# A nanobody against Fasciola profilin

The target is profilin, a small actin-binding protein, from the liver fluke Fasciola.

Target sequence: MDPTRSYCPWDSRCKSLLELHPGLGALCVCDHSNIILGSAFTNPEFEGISHQNEYAARPLLLLVGSATAGKTNVTFLGDRFLVVETANQCFEAKSGKKSLFLRQTNALYLIGLSTENNGIKQHKSARREMNSIQEYFESADF

Starting nanobody: QVQLVESGGGLVQVGGSLRLSCVVSGSISSTNILGWYRQAPGKRREMVADILTDGSPFYAGSVKGRFTISRDNAKKTSYLQMNNVKPEDTGVYYCRLGTRSSYWGQGTQVTVSS

Modelled complex:
Amino acid sequence: MDPTRSYCPWDSRCKSLLELHPGLGALCVCDHSNIILGSAFTNPEFEGISHQNEYAARPLLLLVGSATAGKTNVTFLGDRFLVVETANQCFEAKSGKKSLFLRQTNALYLIGLSTENNGIKQHKSARREMNSIQEYFESADF
Amino acid sequence: QVQLVESGGGLVQVGGSLRLSCVVSGSISSTNILGWYRQAPGKRREMVADILTDGSPFYAGSVKGRFTISRDNAKKTSYLQMNNVKPEDTGVYYCRLGTRSSYWGQGTQVTVSS
Repeated sequence: MDPTRSYCPWDSRCKSLLELHPGLGALCVCDHSNIILGSAFTNPEFEGISHQNEYAARPLLLLVGSATAGKTNVTFLGDRFLVVETANQCFEAKSGKKSLFLRQTNALYLIGLSTENNGIKQHKSARREMNSIQEYFESADF
Repeated sequence: QVQLVESGGGLVQVGGSLRLSCVVSGSISSTNILGWYRQAPGKRREMVADILTDGSPFYAGSVKGRFTISRDNAKKTSYLQMNNVKPEDTGVYYCRLGTRSSYWGQGTQVTVSS
């Protein structure tokens, strides 16, 4: 058994990025073969994002396939999201108070989830958080 | 106010070693990600390595196996140990804090001579 499987450097990086980008409640990173490299959540309602590491990227394959096929809605983690943006490789979809983001870099797919907070939002929108994370990975040649 | 101060740059022979340090000071709540970037003349600034609070490092492919990043959380300091340096490692090395807002140091010059 590979002892590094219980400690995943990509999971730690996703967690660190979420701490720096509190507008998101979950983050998943996978390669262009849809192998999940890492994931994390800070919002418990998104805990399902962690289970994708164990069952191959079937929900991820469906999400990426739906986004690239121009579908008007997608199902992800048990929710049905209405697609609201697909221009310029910036996929965004909504389900009630939840938002789903997909970004593509040279080597990665980046998947983000957010939910609206009651009251006044403290900082940047989730879209801006995804932009910053995308730029971070691109600066590292991913 | 946050300040990042690099030190340890200089002239080093091909195949040699050099250790850079970056001290973070000021009122900050987190040193979550500490990074090192470099810029060669005429090129864009590129990531060299970074390191999370838990000590998890990440390296650019061009330096993997030759450079080692580490950190001392109590001293708010990151270190870049550069071994087996090559001419393409020449450039200004910048320390960076985080990803969201740019806290950058002023840079320290590393010159690799043959």

The site is largely helical, spanning the target's Pro9 to Pro22 and a C-terminal stretch from Tyr136 to Phe142. Numbering is sequential along each chain, with no antibody scheme applied. All structures and outcomes here are computed, with the interface assessed in predicted complexes, and none is measured.

Each mutant is compared with the parent sequence, meaning the best design so far. Substitutions are always in the nanobody.

## The CDR2 and CDR1 surfaces

What does F58D, in CDR2, do to the starting design?

Prediction: The mutant is expected to be a weaker binder. Phe58 packs against the target's Arg13 and Phe142, whereas the mutant has no reliable pose. Aspartate might seem a partner for arginine, but it probably cannot replace the ring's nonpolar surface.

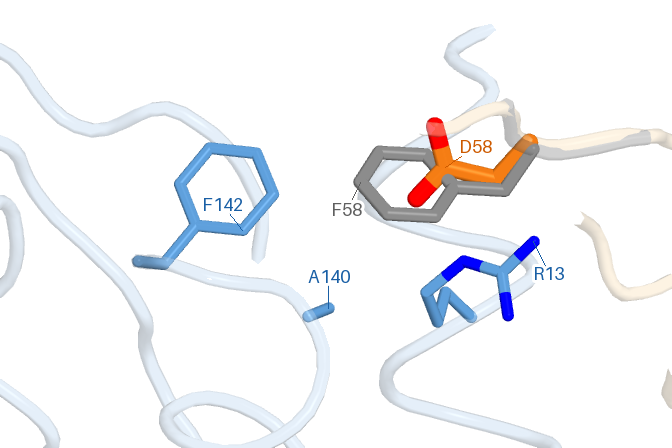
F58D overlaid on the parent's pose near target Arg13, Ala140 and Phe142, with the old side chain gray, the new one orange and target residues blue. Each close-up shows one of several predicted models, with close polar atoms joined by dashes; the text follows the consensus of the predictions, so the two can differ.

How does N32M, in CDR1, fare?

Prediction: It underperforms in silico. Asn32 only grazes the target's Leu20, and with methionine the complex cannot be placed confidently. So marginal a contact does not explain the loss.

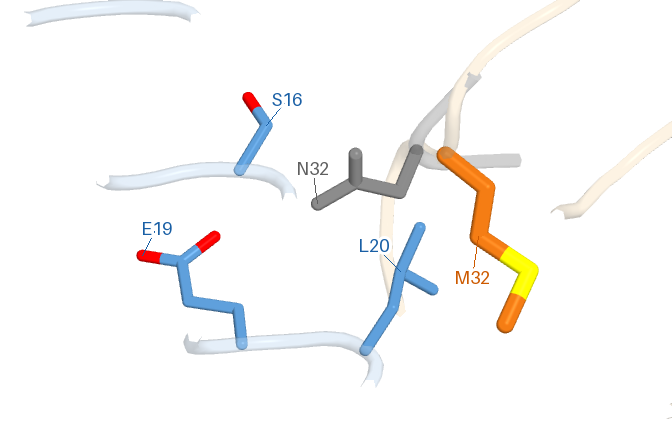
N32M beside target Ser16, Glu19 and Leu20.

## Position 50 in CDR2

What follows from D50S?

Prediction: The calculation strongly disfavors it. Asp50 forms a salt bridge with the target's Arg13 and a hydrogen bond with its Tyr136. Serine is shorter and uncharged, so it probably cannot serve both, and no dependable pose emerges.

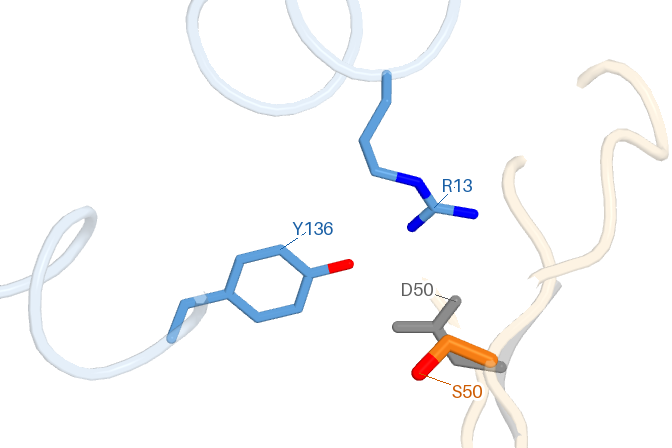
D50S on the parent's pose, with target Arg13 and Tyr136.

And D50N together with D54Y, also in CDR2?

Prediction: A much weaker binder is expected, and its pose is uncertain. Asparagine keeps the shape of Asp50 without the charge that suits the target's Arg13. Tyrosine replaces Asp54, which hydrogen-bonds to the target's Ser12. Either substitution could contribute.

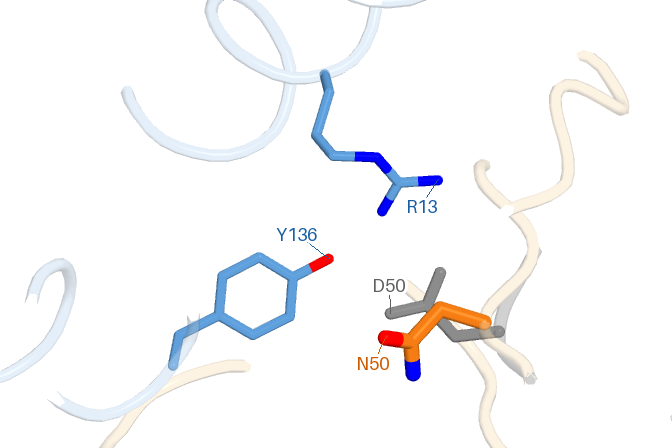
D50N on the parent's pose, near target Arg13 and Tyr136.

What about D50Y alone?

Prediction: This mutant underperforms badly in silico, with no well-defined pose. Tyrosine can hydrogen-bond, but it is bulky and neutral. As with serine, the missing charge opposite the target's Arg13 is a plausible cause.

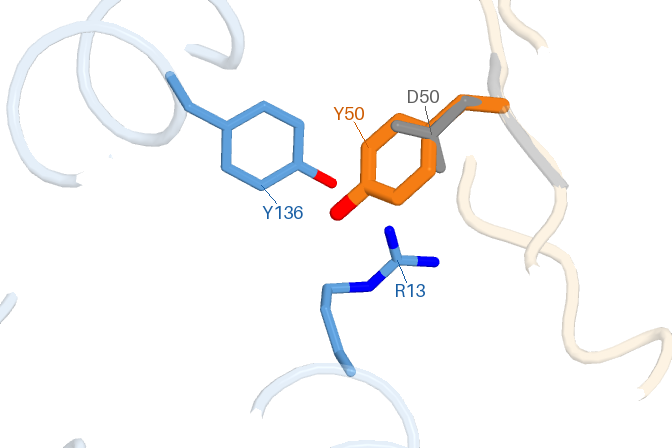
D50Y on the parent's pose, beside target Arg13 and Tyr136.

## Across the three loops

How does G98L, in CDR3, change things?

Prediction: The mutant is expected to be a much stronger binder and becomes the parent sequence. Gly98 hardly reaches the target's Leu20, while Leu98 packs against it, probably burying hydrophobic surface that glycine leaves uncovered.

The gain comes despite losses elsewhere. The nanobody's Ser56 gives up a hydrogen bond to target Tyr7, and its Arg100 loses both a hydrogen bond to the backbone of target Leu20 and packing against target His21.

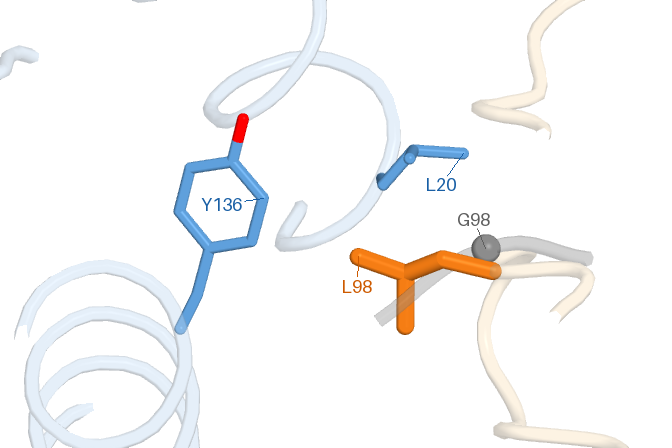
G98L with target Leu20 and Tyr136.

With Leu98 in place, what does D50L do?

Prediction: It is heavily disfavored by the calculation. The nanobody adopts a different pose, with Leu50 against the target's Trp10. Gone are Asp50's salt bridge to target Arg13 and its hydrogen bond and packing with target Tyr136, suggesting that aspartate helps set the orientation.

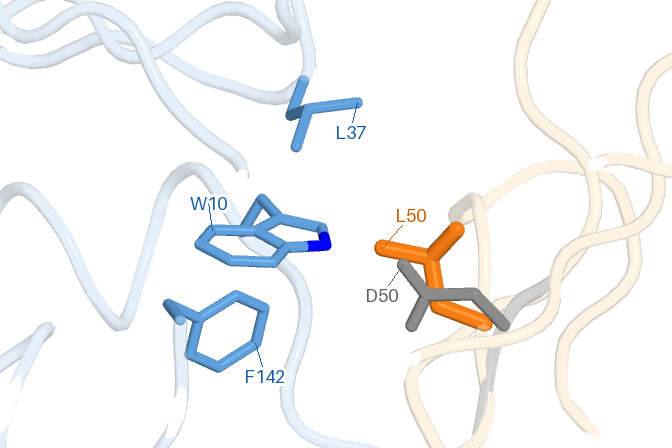
D50L with the parent overlaid on the mutant's pose, near target Trp10, Leu37 and Phe142.

What happens when CDR1's S29D accompanies D50N?

Prediction: The pair falls far below the parent sequence in silico, and no trustworthy pose is found. Ser29 only brushes the target's Leu20, while Asp50 holds its Arg13 and Tyr136. Losing that charge would fit the other results at position 50, although this mutant isolates neither substitution.

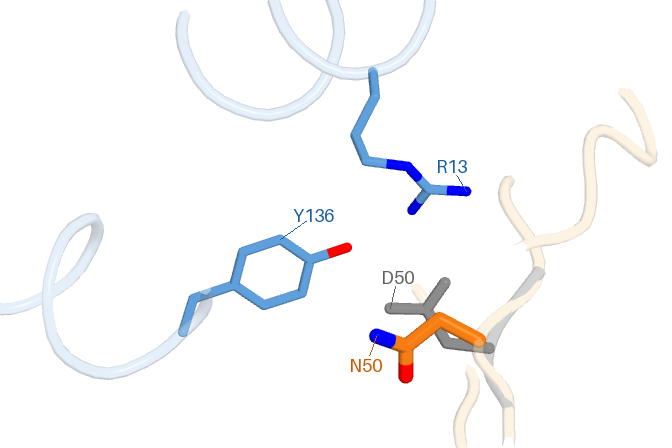
D50N on the parent's pose, with target Arg13 and Tyr136.

## Along CDR2

What is the effect of S56N with F58L?

Prediction: The calculation favors this mutant, and both substitutions join Leu98 in the parent sequence. Ser56 scarcely meets the target's Arg13, whereas Asn56 hydrogen-bonds to target Ser12 and makes a backbone hydrogen bond with Arg13. The nanobody's Asp54 also regains a hydrogen bond to Ser12.

Leu58 packs against target Trp10, Arg13 and Phe142, just as Phe58 does in the preceding parent, so a ring appears unnecessary. The added hydrogen bonds may explain the gain, but the credit belongs to the pair.

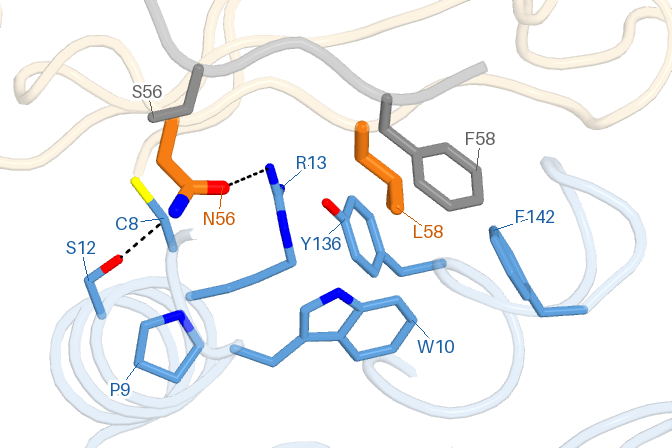
S56N and F58L among target Cys8, Pro9, Trp10, Ser12, Arg13, Tyr136 and Phe142.

How do L52S and D54G fare together?

Prediction: The mutant is expected to bind far more weakly, and its placement is unresolved. Leu52 packs on the target's Ser12 and Arg13, and Asp54 hydrogen-bonds to Ser12. Shrinking both probably strips support from this helix, though their shares cannot be separated.

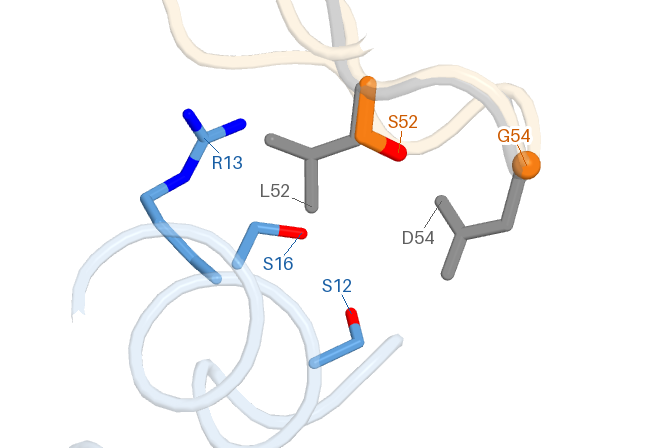
L52S and D54G on the parent's pose, near target Ser12, Arg13 and Ser16.

What does L58T do?

Prediction: It underperforms by a wide margin in silico and yields no reliable pose. Threonine is shorter and more polar than leucine, and probably covers the target's Trp10, Arg13 and Phe142 poorly. Together with F58D, this points to a need for nonpolar bulk.

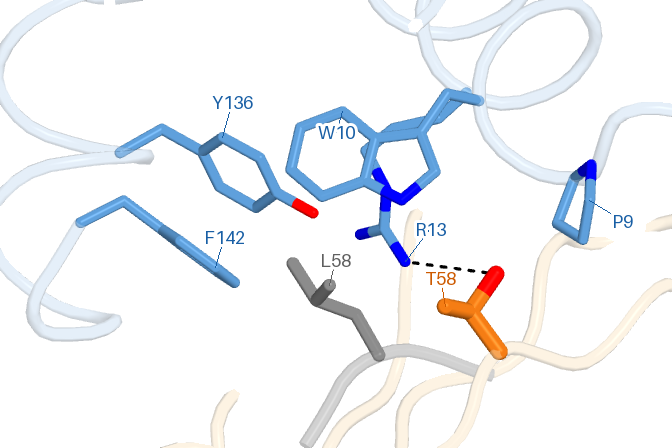
L58T beside target Pro9, Trp10, Arg13, Tyr136 and Phe142.

And L58I combined with L98I in CDR3?

Prediction: A weaker binder is expected. Ile58 keeps the same three partners. In the parent sequence Leu98 packs on both Leu20 and Tyr136 of the target, but Ile98 retains only Tyr136. Branching nearer the backbone may shorten its reach, though either substitution could matter.

Meanwhile the nanobody's Asn56 gains a hydrogen bond to the backbone of target Pro9, and its Pro57 loses a backbone hydrogen bond to target Arg13.

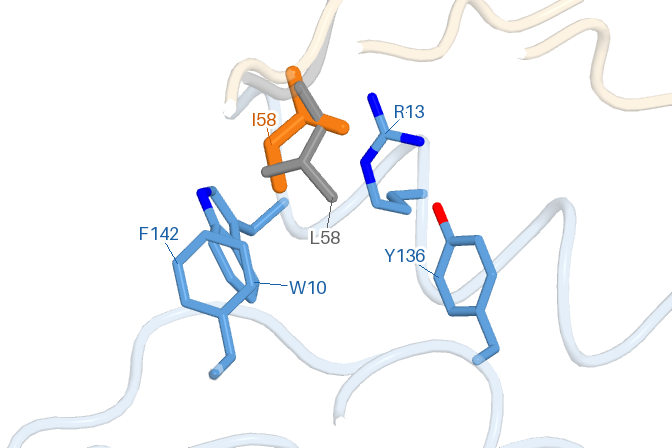
L58I with target Trp10, Arg13, Tyr136 and Phe142.

## Position 100 and the other loops

What comes of T31R in CDR1 with R100E in CDR3?

Prediction: The calculation disfavors the pair. Thr31 packs on the target's Ser16, Glu19 and Leu20 and hydrogen-bonds to Glu19. Arg31 makes a salt bridge with Glu19 but packs on that residue alone. Arg100 lies against target Leu20 and Pro22, whereas Glu100 only skims target Leu20 and Lys124.

The Asn56 and Pro57 hydrogen bonds shift as in the previous mutant. The new salt bridge apparently does not repay the lost contacts.

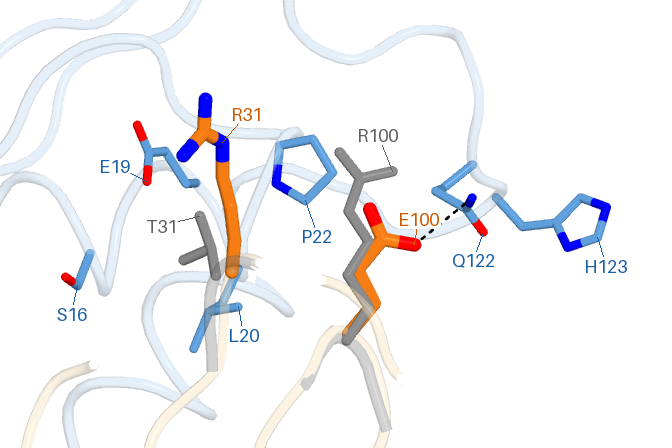
T31R and R100E near target Ser16, Glu19, Leu20, Pro22, Gln122 and His123.

How do S29P and R100P perform?

Prediction: This mutant underperforms in silico. Neither serine nor proline at position 29 contacts the target consistently. Pro100 barely reaches target Leu20 and misses Pro22, and the same shift at Asn56 and Pro57 recurs. Lost packing is a plausible cause, but either proline could also distort its loop.

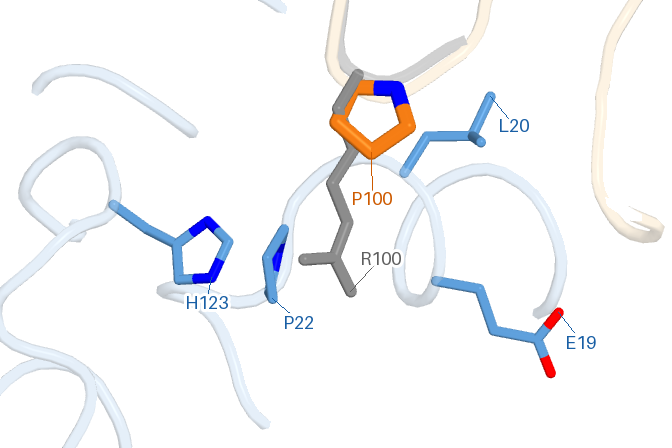
R100P beside target Glu19, Leu20, Pro22 and His123.

What about L52F in CDR2 with R100L?

Prediction: The mutant is expected to be a far weaker binder, with no dependable pose. Phenylalanine may crowd the target's Ser12 and Arg13, where Leu52 fits, and leucine may lack the reach of Arg100 across target Leu20 and Pro22. Neither explanation is tested separately.

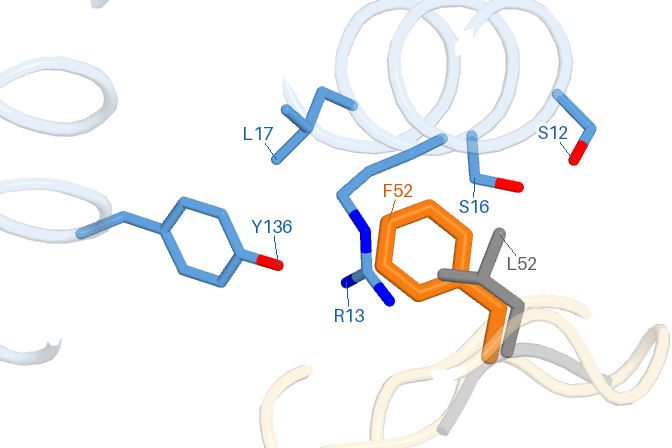
L52F on the parent's pose, with target Ser12, Arg13, Ser16, Leu17 and Tyr136.

## What this target wants

The best design carries S56N, F58L and G98L. It far outperforms the starting nanobody in silico, and its interface is predicted with confidence.

Final sequence: QVQLVESGGGLVQVGGSLRLSCVVSGSISSTNILGWYRQAPGKRREMVADILTDGNPLYAGSVKGRFTISRDNAKKTSYLQMNNVKPEDTGVYYCRLLTRSSYWGQGTQVTVSS

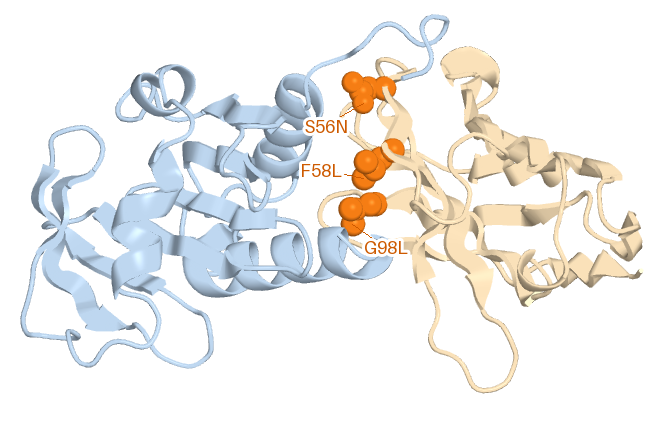
The whole final complex, with the target pale blue, the nanobody pale orange and side chains that differ from the start as orange spheres.

The predictions favor aspartate at nanobody position 50, linking the target's Arg13 and Tyr136, with hydrophobic packing on either side. Leucine at 98 covers target Leu20 and Tyr136 and gives the only gain traceable to a single substitution. Position 58 suits a sizeable nonpolar side chain against target Trp10, Arg13 and Phe142, with leucine favored in company with Asn56.

Around target Ser12, the calculations favor keeping Leu52 for packing and Asp54 and Asn56 for hydrogen bonds. Around target Leu20, they favor the compact, polar Thr31 and the long Arg100. The evidence for these five comes only from paired substitutions.

The predictions argue against neutral residues at 50, short polar ones at 58, methionine at 32, and trading broad packing for a single new salt bridge.